Engineer: The target is a PIN domain-containing protein: MKKRVGEHGQRPLRVFVLDCEALSLAVRGDRRMIAWLDLAARGEAEVVTSPMTLVEAYDGRTTEQRWDWVLSRLQVADIGKDEARQARRLLADAKSHGHKYAIDAVLAVIARQRKGQVTVFTSDVDDLEKLVPDTIVVKKV

The starting minibinder is: MSPRERAREFYEENPEEREHAVDVFAHLYDLLGGDEEDAEVMREPLEFVAGDDEEFREYVRSLSPEEIRALAEAIREIREEQ

Structure prediction before any mutation:
């Protein structure tokens, strides 16, 4: 009955992908967002965002301590030429304007590249759902 | 089926895997103040621990806040039995 659990073999990998609003909530100390990040820090999920999302989420009123706490709990995905091409294709397929939705499209590429159960935390559920398959959960924050 | 009965059914379908799910849920419950806060706060934690169990996830989505509280408490009781 009791089985040894392998590091990656028995439980599905879970990945939380944060958009700008989710990241901002964490930085401002939102209790719910912090609880999810704490769960991830205990090994229940990986947390990922894009470098552009970090820039977009900057708030000069936030202390460096809060930023450091949040940054220590997440991974920043590498974004190169291939990712940019994928993001552009997603926007074209969704008939969305790149100058307003480019960062969402890049985030969607990151989500699509991850294995396991992916949840995108976003304030813009409608926009993100157009960019990811229905196997990726889009959660409103 | 009552939230208490459904929680037991969820656990008994795969106790080995569900022990972990129940443990994760209890952790979120404590962090979010599940016994003090609006019951609606616990809906998303319940959906999270459902994982790929679409039937349980849909059940959770259908519940009123009062039923969410009952389900959350029932799952906490299962963890305490372990």
């Amino acid at each position: 009955m009791k089985k040894r659990v392998g590091e990656h073999g028995q439980r599905p990998l879970r990945v939380f992908v944060l958009d700008c609003e989710a990241l901002s909530l964490a930085v401002r100390g939102d209790r719910r967002m912090i609880a999810w990040l704490d769960l991830a820090a205990r090994g229940e999920a990986e947390v990922v965002t894009s470098p552009m999302t970090l820039v977009e989420a900057y708030d000069g009123r936030t202390t460096e301590q809060r930023w450091d706490w949040v940054l220590s709990r997440l991974q920043v995905a590498d974004i190169g030429k291939d990712e940019a091409r994928q993001a552009r294709r997603l926007l074209a397929d969704a008939k969305s304007h790149g100058h307003k939705y480019a960062i969402d499209a890049v985030l969607a590429v990151i989500a699509r590249q991850r294995k396991g159960q992916v949840t995108v935390f976003t304030s813009d559920v409608d926009d993100l759902e157009k960019l990811v398959p229905d196997t990726i959960v889009v959660k409103k924050v | 089926m009552s939230p208490r009965e459904r929680a037991r059914e969820f656990y008994e379908e795969n106790p080995e895997e569900r022990e972990h799910a129940v443990d994760v849920f209890a952790h979120l419950y404590d962090l979010l103040g599940g016994d003090e806060e609006d019951a609606e706060v616990m809906r998303e934690p319940l959906e999270f621990v459902a994982g790929d169990d679409e039937e349980f996830r849909e059940y959770v989505r259908s519940l009123s806040p009062e039923e969410i509280r009952a389900l959350a408490e029932a799952i906490r009781e299962i963890r305490e039995e372990q």

Analyst: All structures and binding effects here are a model's presumably reasonable guesses, and none is measured.

Engineer: What does E37L do, in the binder's third helix?

Analyst: It is predicted to be deleterious. E37 only grazes target R31, yet leucine leaves the binder without a reliable placement. Losing a negative charge near that arginine may matter, but so faint a contact explains little.

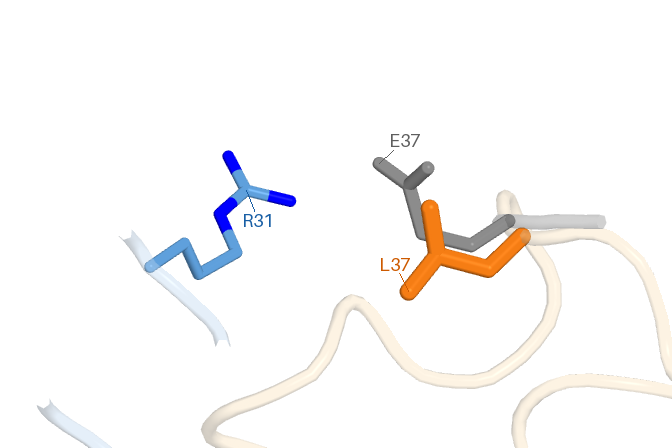
E37L beside target R31, with the old side chain gray, the new one orange and target residues blue. In every panel, a dashed line is a polar contact in that particular model; the description keeps to bonds found in a majority of the models.

Engineer: And F48M, further along that helix?

Analyst: The replacement is predicted to be neutral. F48 packs against target R14, F16, W36 and L39, and makes a backbone hydrogen bond to R14. Methionine keeps the packing except at F16, but the hydrogen bond goes, the binder shifts, and its L28 leaves target A35. A flexible hydrophobic chain seems a passable substitute, though F48 stays.

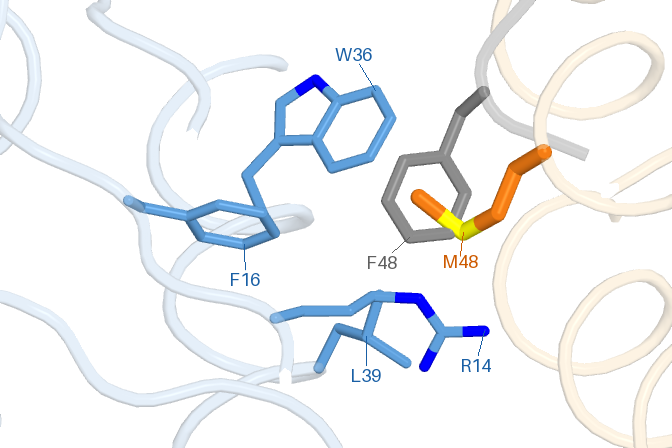
F48M with target R14, F16, W36 and L39.

Engineer: How about G33E in a loop, together with E44Q in helix 3?

Analyst: This variant is expected to be a weaker binder, and its position is uncertain. Binder G33 hardly reaches target R31, while binder E44 forms a salt bridge with target K139 that uncharged glutamine cannot make. Losing the bridge or the glycine's flexibility could be responsible.

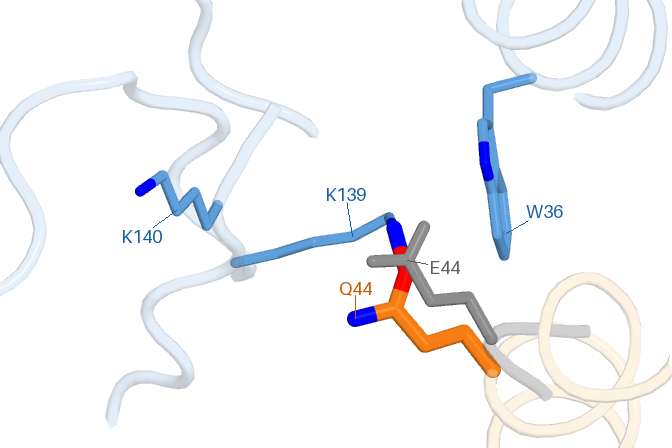
E44Q with target W36, K139 and K140.

Engineer: What if H20F in helix 2 is paired with F48E?

Analyst: The modelled interaction gets weaker, with no convincing arrangement. Phenylalanine cannot make H20's hydrogen bonds to target R11 and E44, and glutamate brings charge to F48's largely hydrophobic site. The pair doesn't show which matters more.

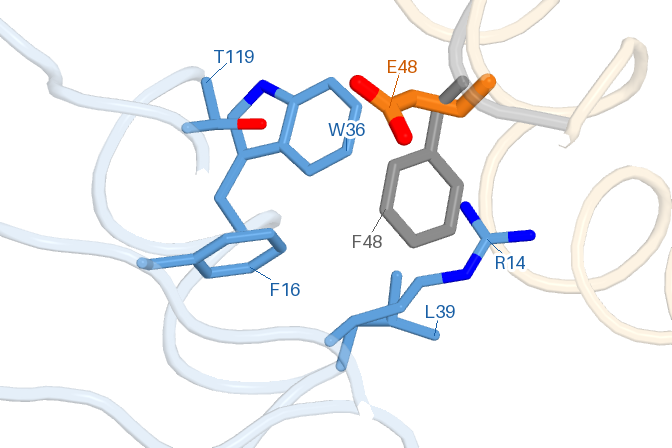
F48E overlaid on the earlier pose, with target R14, F16, W36 and L39.

Engineer: What happens with V41F, in helix 3?

Analyst: It is expected to enhance affinity. Valine touches only target R32, whereas phenylalanine also reaches A35 and W36, probably covering nonpolar surface that the shorter chain leaves open. Binder V24 gains contact with target R42 too. This becomes the best design so far.

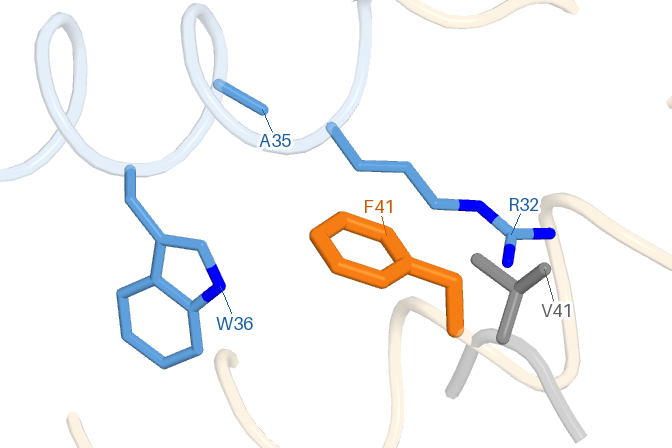
V41F with target R32, A35 and W36.

Engineer: And F48E alone, on that design?

Analyst: It is predicted to be strongly deleterious, and no dependable pose emerges. The ring here lies against target R14, F16, W36, L39 and E44. Although R14 is positive, a carboxylate is probably ill suited to the hydrophobic residues and the nearby glutamate.

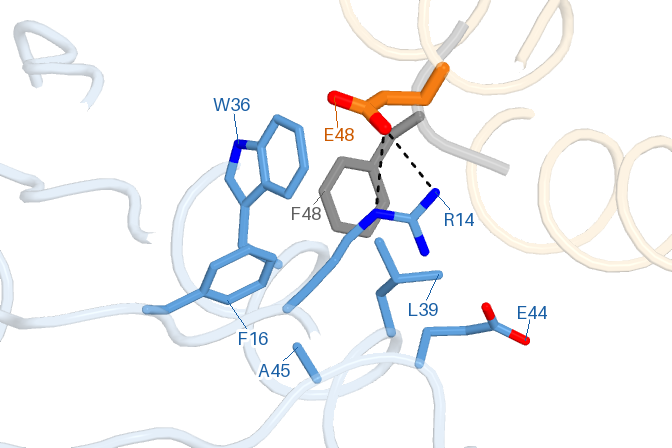
F48E with target R14, F16, W36, L39, E44 and A45.

Engineer: What about L28M in helix 2 with F48Y?

Analyst: Together they are expected to reduce affinity, leaving the binding mode unclear. L28 rests on target A35 and L39, and methionine changes its shape, while tyrosine adds a hydroxyl to F48's well-packed ring. Either could disturb the fit.

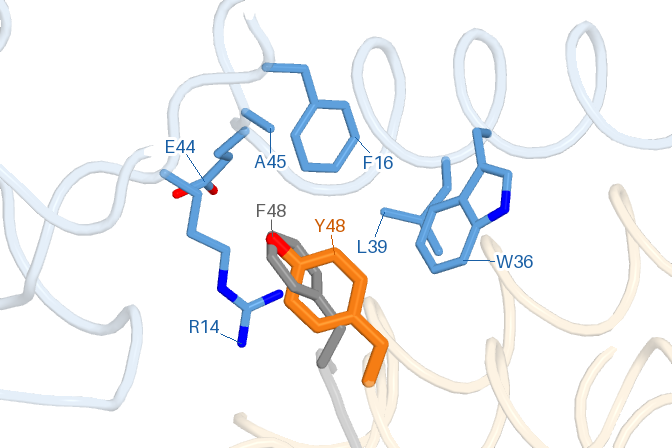
F48Y with target R14, F16, W36, L39, E44 and A45.

Engineer: How does V24D in helix 2 fare with F41E?

Analyst: The modelled interaction stays about the same. D24 keeps valine's contact with target L39, loses R42 and forms salt bridges with R11 and R14. E41 trades the ring's packing for a salt bridge with target R32. The binder shifts, bringing its L28 onto target W36 and its P45 off, and F48 loses its backbone hydrogen bond. Charge pairing may offset the lost packing, but neither replacement is kept.

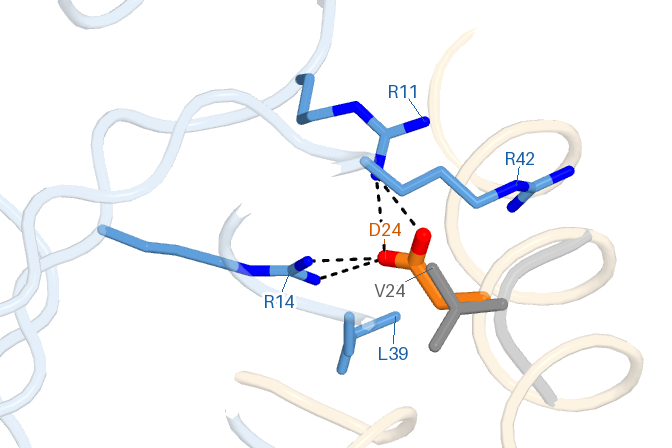
V24D with target R11, R14, L39 and R42, the old binder overlaid on the new pose.

Engineer: What does H20E do?

Analyst: The variant is expected to be a much weaker binder, with no trustworthy placement. In the best design so far, H20 hydrogen-bonds to target E44 and the backbone of R42. Glutamate likely removes a hydrogen-bond donor and repels the target's E44.

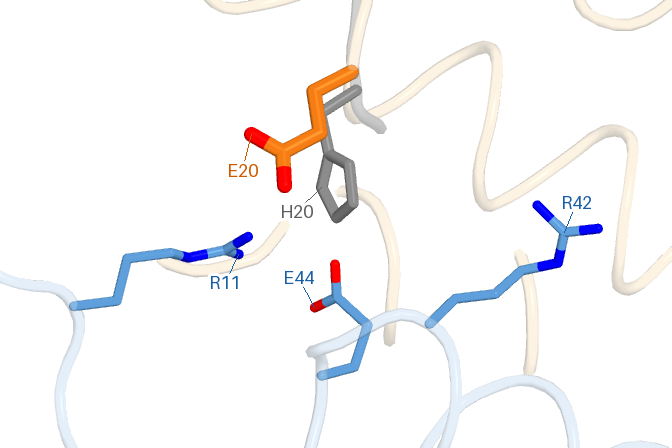
H20E overlaid on the earlier pose, with target R11, R42 and E44.

Engineer: And V24Y?

Analyst: That is predicted to be beneficial. Tyrosine keeps valine's packing on target L39 and R42 and adds a hydrogen bond to the backbone of A35, so its reach and hydroxyl plausibly both help. Binder H27 gains packing on target D38, while the binder's own D38 loses its salt bridge with target R31. Y24 is carried forward.

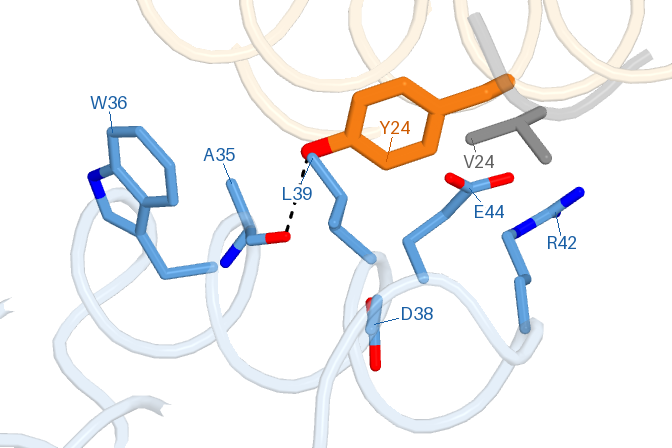
V24Y with target A35, W36, D38, L39, R42 and E44.

Engineer: What about I75A, in helix 5?

Analyst: The modelled interaction gets stronger, so A75 is kept. Neither side chain touches the target consistently, and the contacts don't explain the gain.

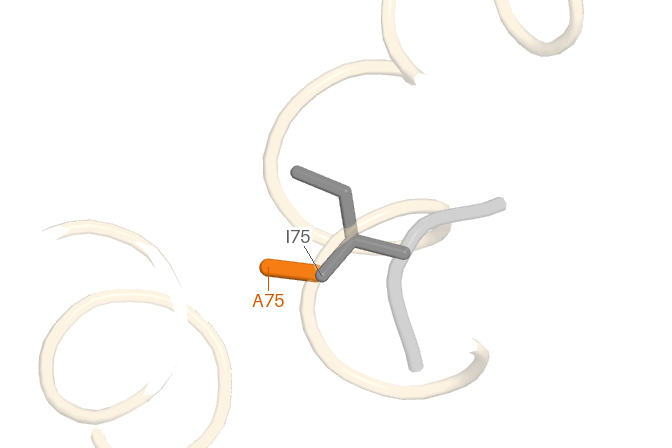
I75A, with no target residue close enough to draw.

Engineer: How does D23Y turn out, in helix 2?

Analyst: It is expected to reduce affinity sharply. D23 forms a salt bridge with target R42, and tyrosine merely rests against that arginine. Packing appears a poor substitute for charge pairing here.

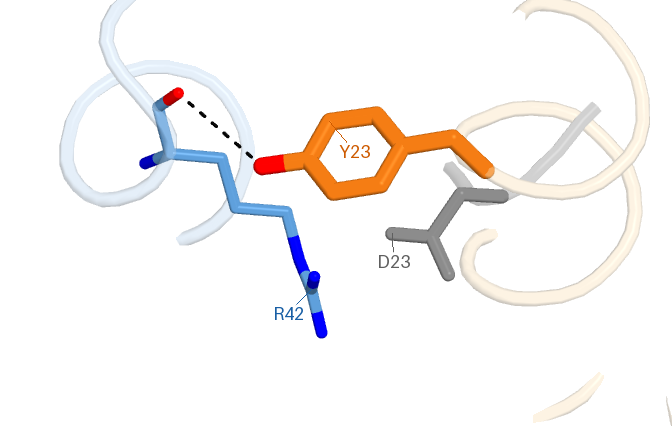
D23Y with target R42.

Engineer: And L71A, in helix 5?

Analyst: This variant is expected to be a stronger binder and becomes the best design so far. Neither residue has a lasting target contact, so any effect is presumably indirect. Binder Y24 switches its hydrogen bond from target A35 to E44, and binder L32 gains a backbone hydrogen bond to target R31 as L31 loses its packing there. D23's salt bridge also goes, so that bridge alone may not explain the D23Y result.

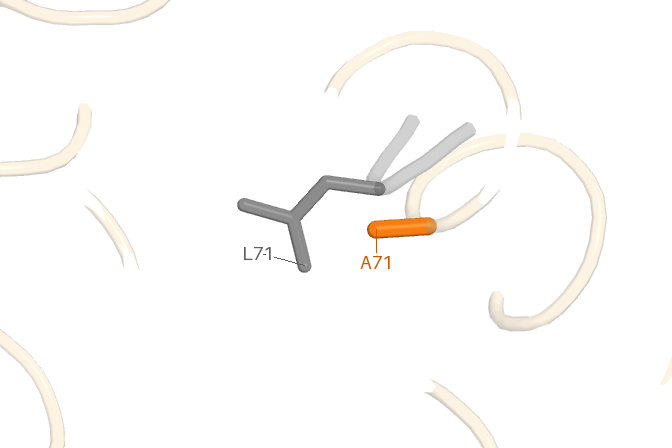
L71A, with no target residue near enough to show.

Engineer: What do F25H in helix 2 and V49I in helix 3 do together?

Analyst: The pair is predicted to be beneficial, and both are kept. Position 25 makes no regular target contact either way. I49 packs on target L39 and E44 as valine does, but lacks its backbone hydrogen bond to R11. D23's salt bridge returns, as do Y24's bond to target A35 and L31's packing on target R31, while binder L32 leaves A35. Isoleucine may fill the site better, but neither replacement can be credited alone.

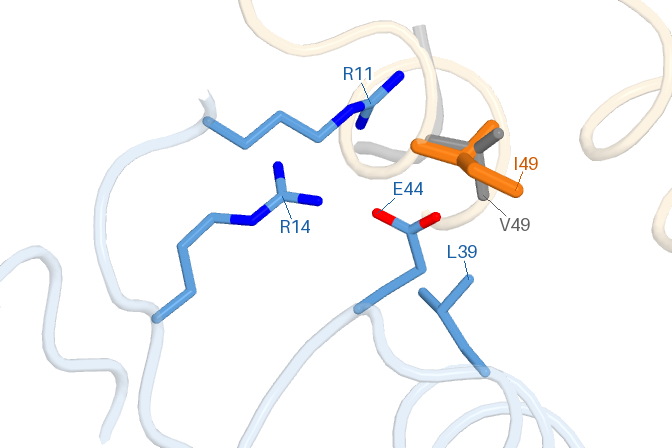
V49I with target R11, R14, L39 and E44.

Engineer: What about F48A?

Analyst: The modelled interaction gets weaker. Alanine retains the backbone hydrogen bond to target R14 and touches R14 and L39, but loses F16, W36, E44 and A45. Binder E44 also loses packing on target K139. Since methionine is tolerated earlier, the site seems to need hydrophobic bulk.

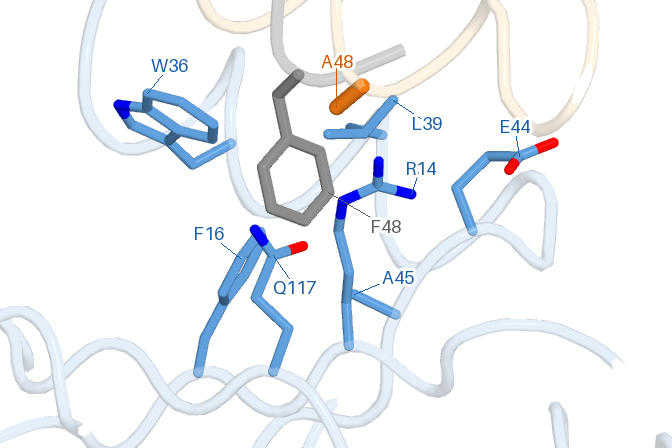
F48A with target R14, F16, W36, L39, E44, A45 and Q117.

Engineer: And L31F, in helix 2?

Analyst: It is expected to reduce affinity. Leucine packs on target R31, I34 and A35. Phenylalanine gains a backbone hydrogen bond to R31 but loses A35, and binder L32 comes away from target R32. The flat ring probably fits this stretch of helix less well, so L31 stays.

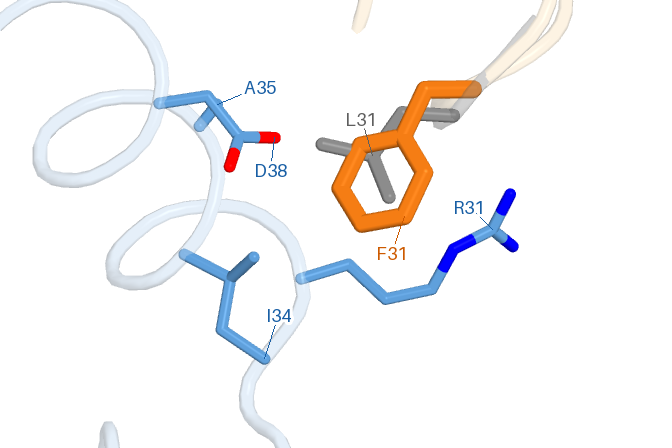
L31F with target R31, I34, A35 and D38.

Engineer: Which design comes out best overall?

Analyst: The one carrying V24Y, F25H, V41F, V49I, L71A and I75A. It is expected to be a much stronger binder than the starting design, and its interface is predicted with confidence.

Its sequence is: MSPRERAREFYEENPEEREHAVDYHAHLYDLLGGDEEDAEFMREPLEFIAGDDEEFREYVRSLSPEEIRAAAEAAREIREEQ

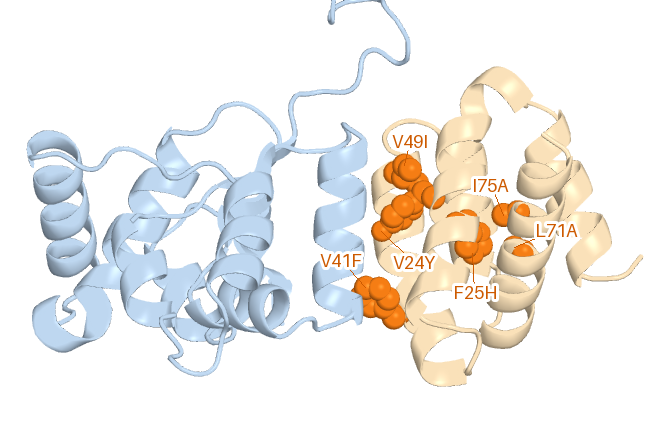
The final complex, with the target pale blue, the binder pale orange and the side chains that differ from the start as orange spheres.

Engineer: What does this target want from a binder?

Analyst: The predictions favor hydrophobic side chains from binder helices 2 and 3 covering target A35, W36 and L39. Position 48 needs a bulky nonpolar residue, with phenylalanine also reaching target R14 and F16. Phenylalanine at 41 and tyrosine at 24 outdo valine, and leucine suits 31, with binder L32, P45 and I49 adding packing.

Around this patch, the favored design pairs binder D23, D38 and E44 with target R42, R32 and K139 respectively, and binder H27 hydrogen-bonds to target D38. Alanine is favored at binder positions 71 and 75, for reasons the contacts leave unclear.

The predictions argue against glutamate or alanine at binder position 48, glutamate at 20, tyrosine at 23, phenylalanine at 31 and leucine at 37. Acidic residues at 24 and 41 together only break even, so the target's many arginines are no reason to add negative charge everywhere.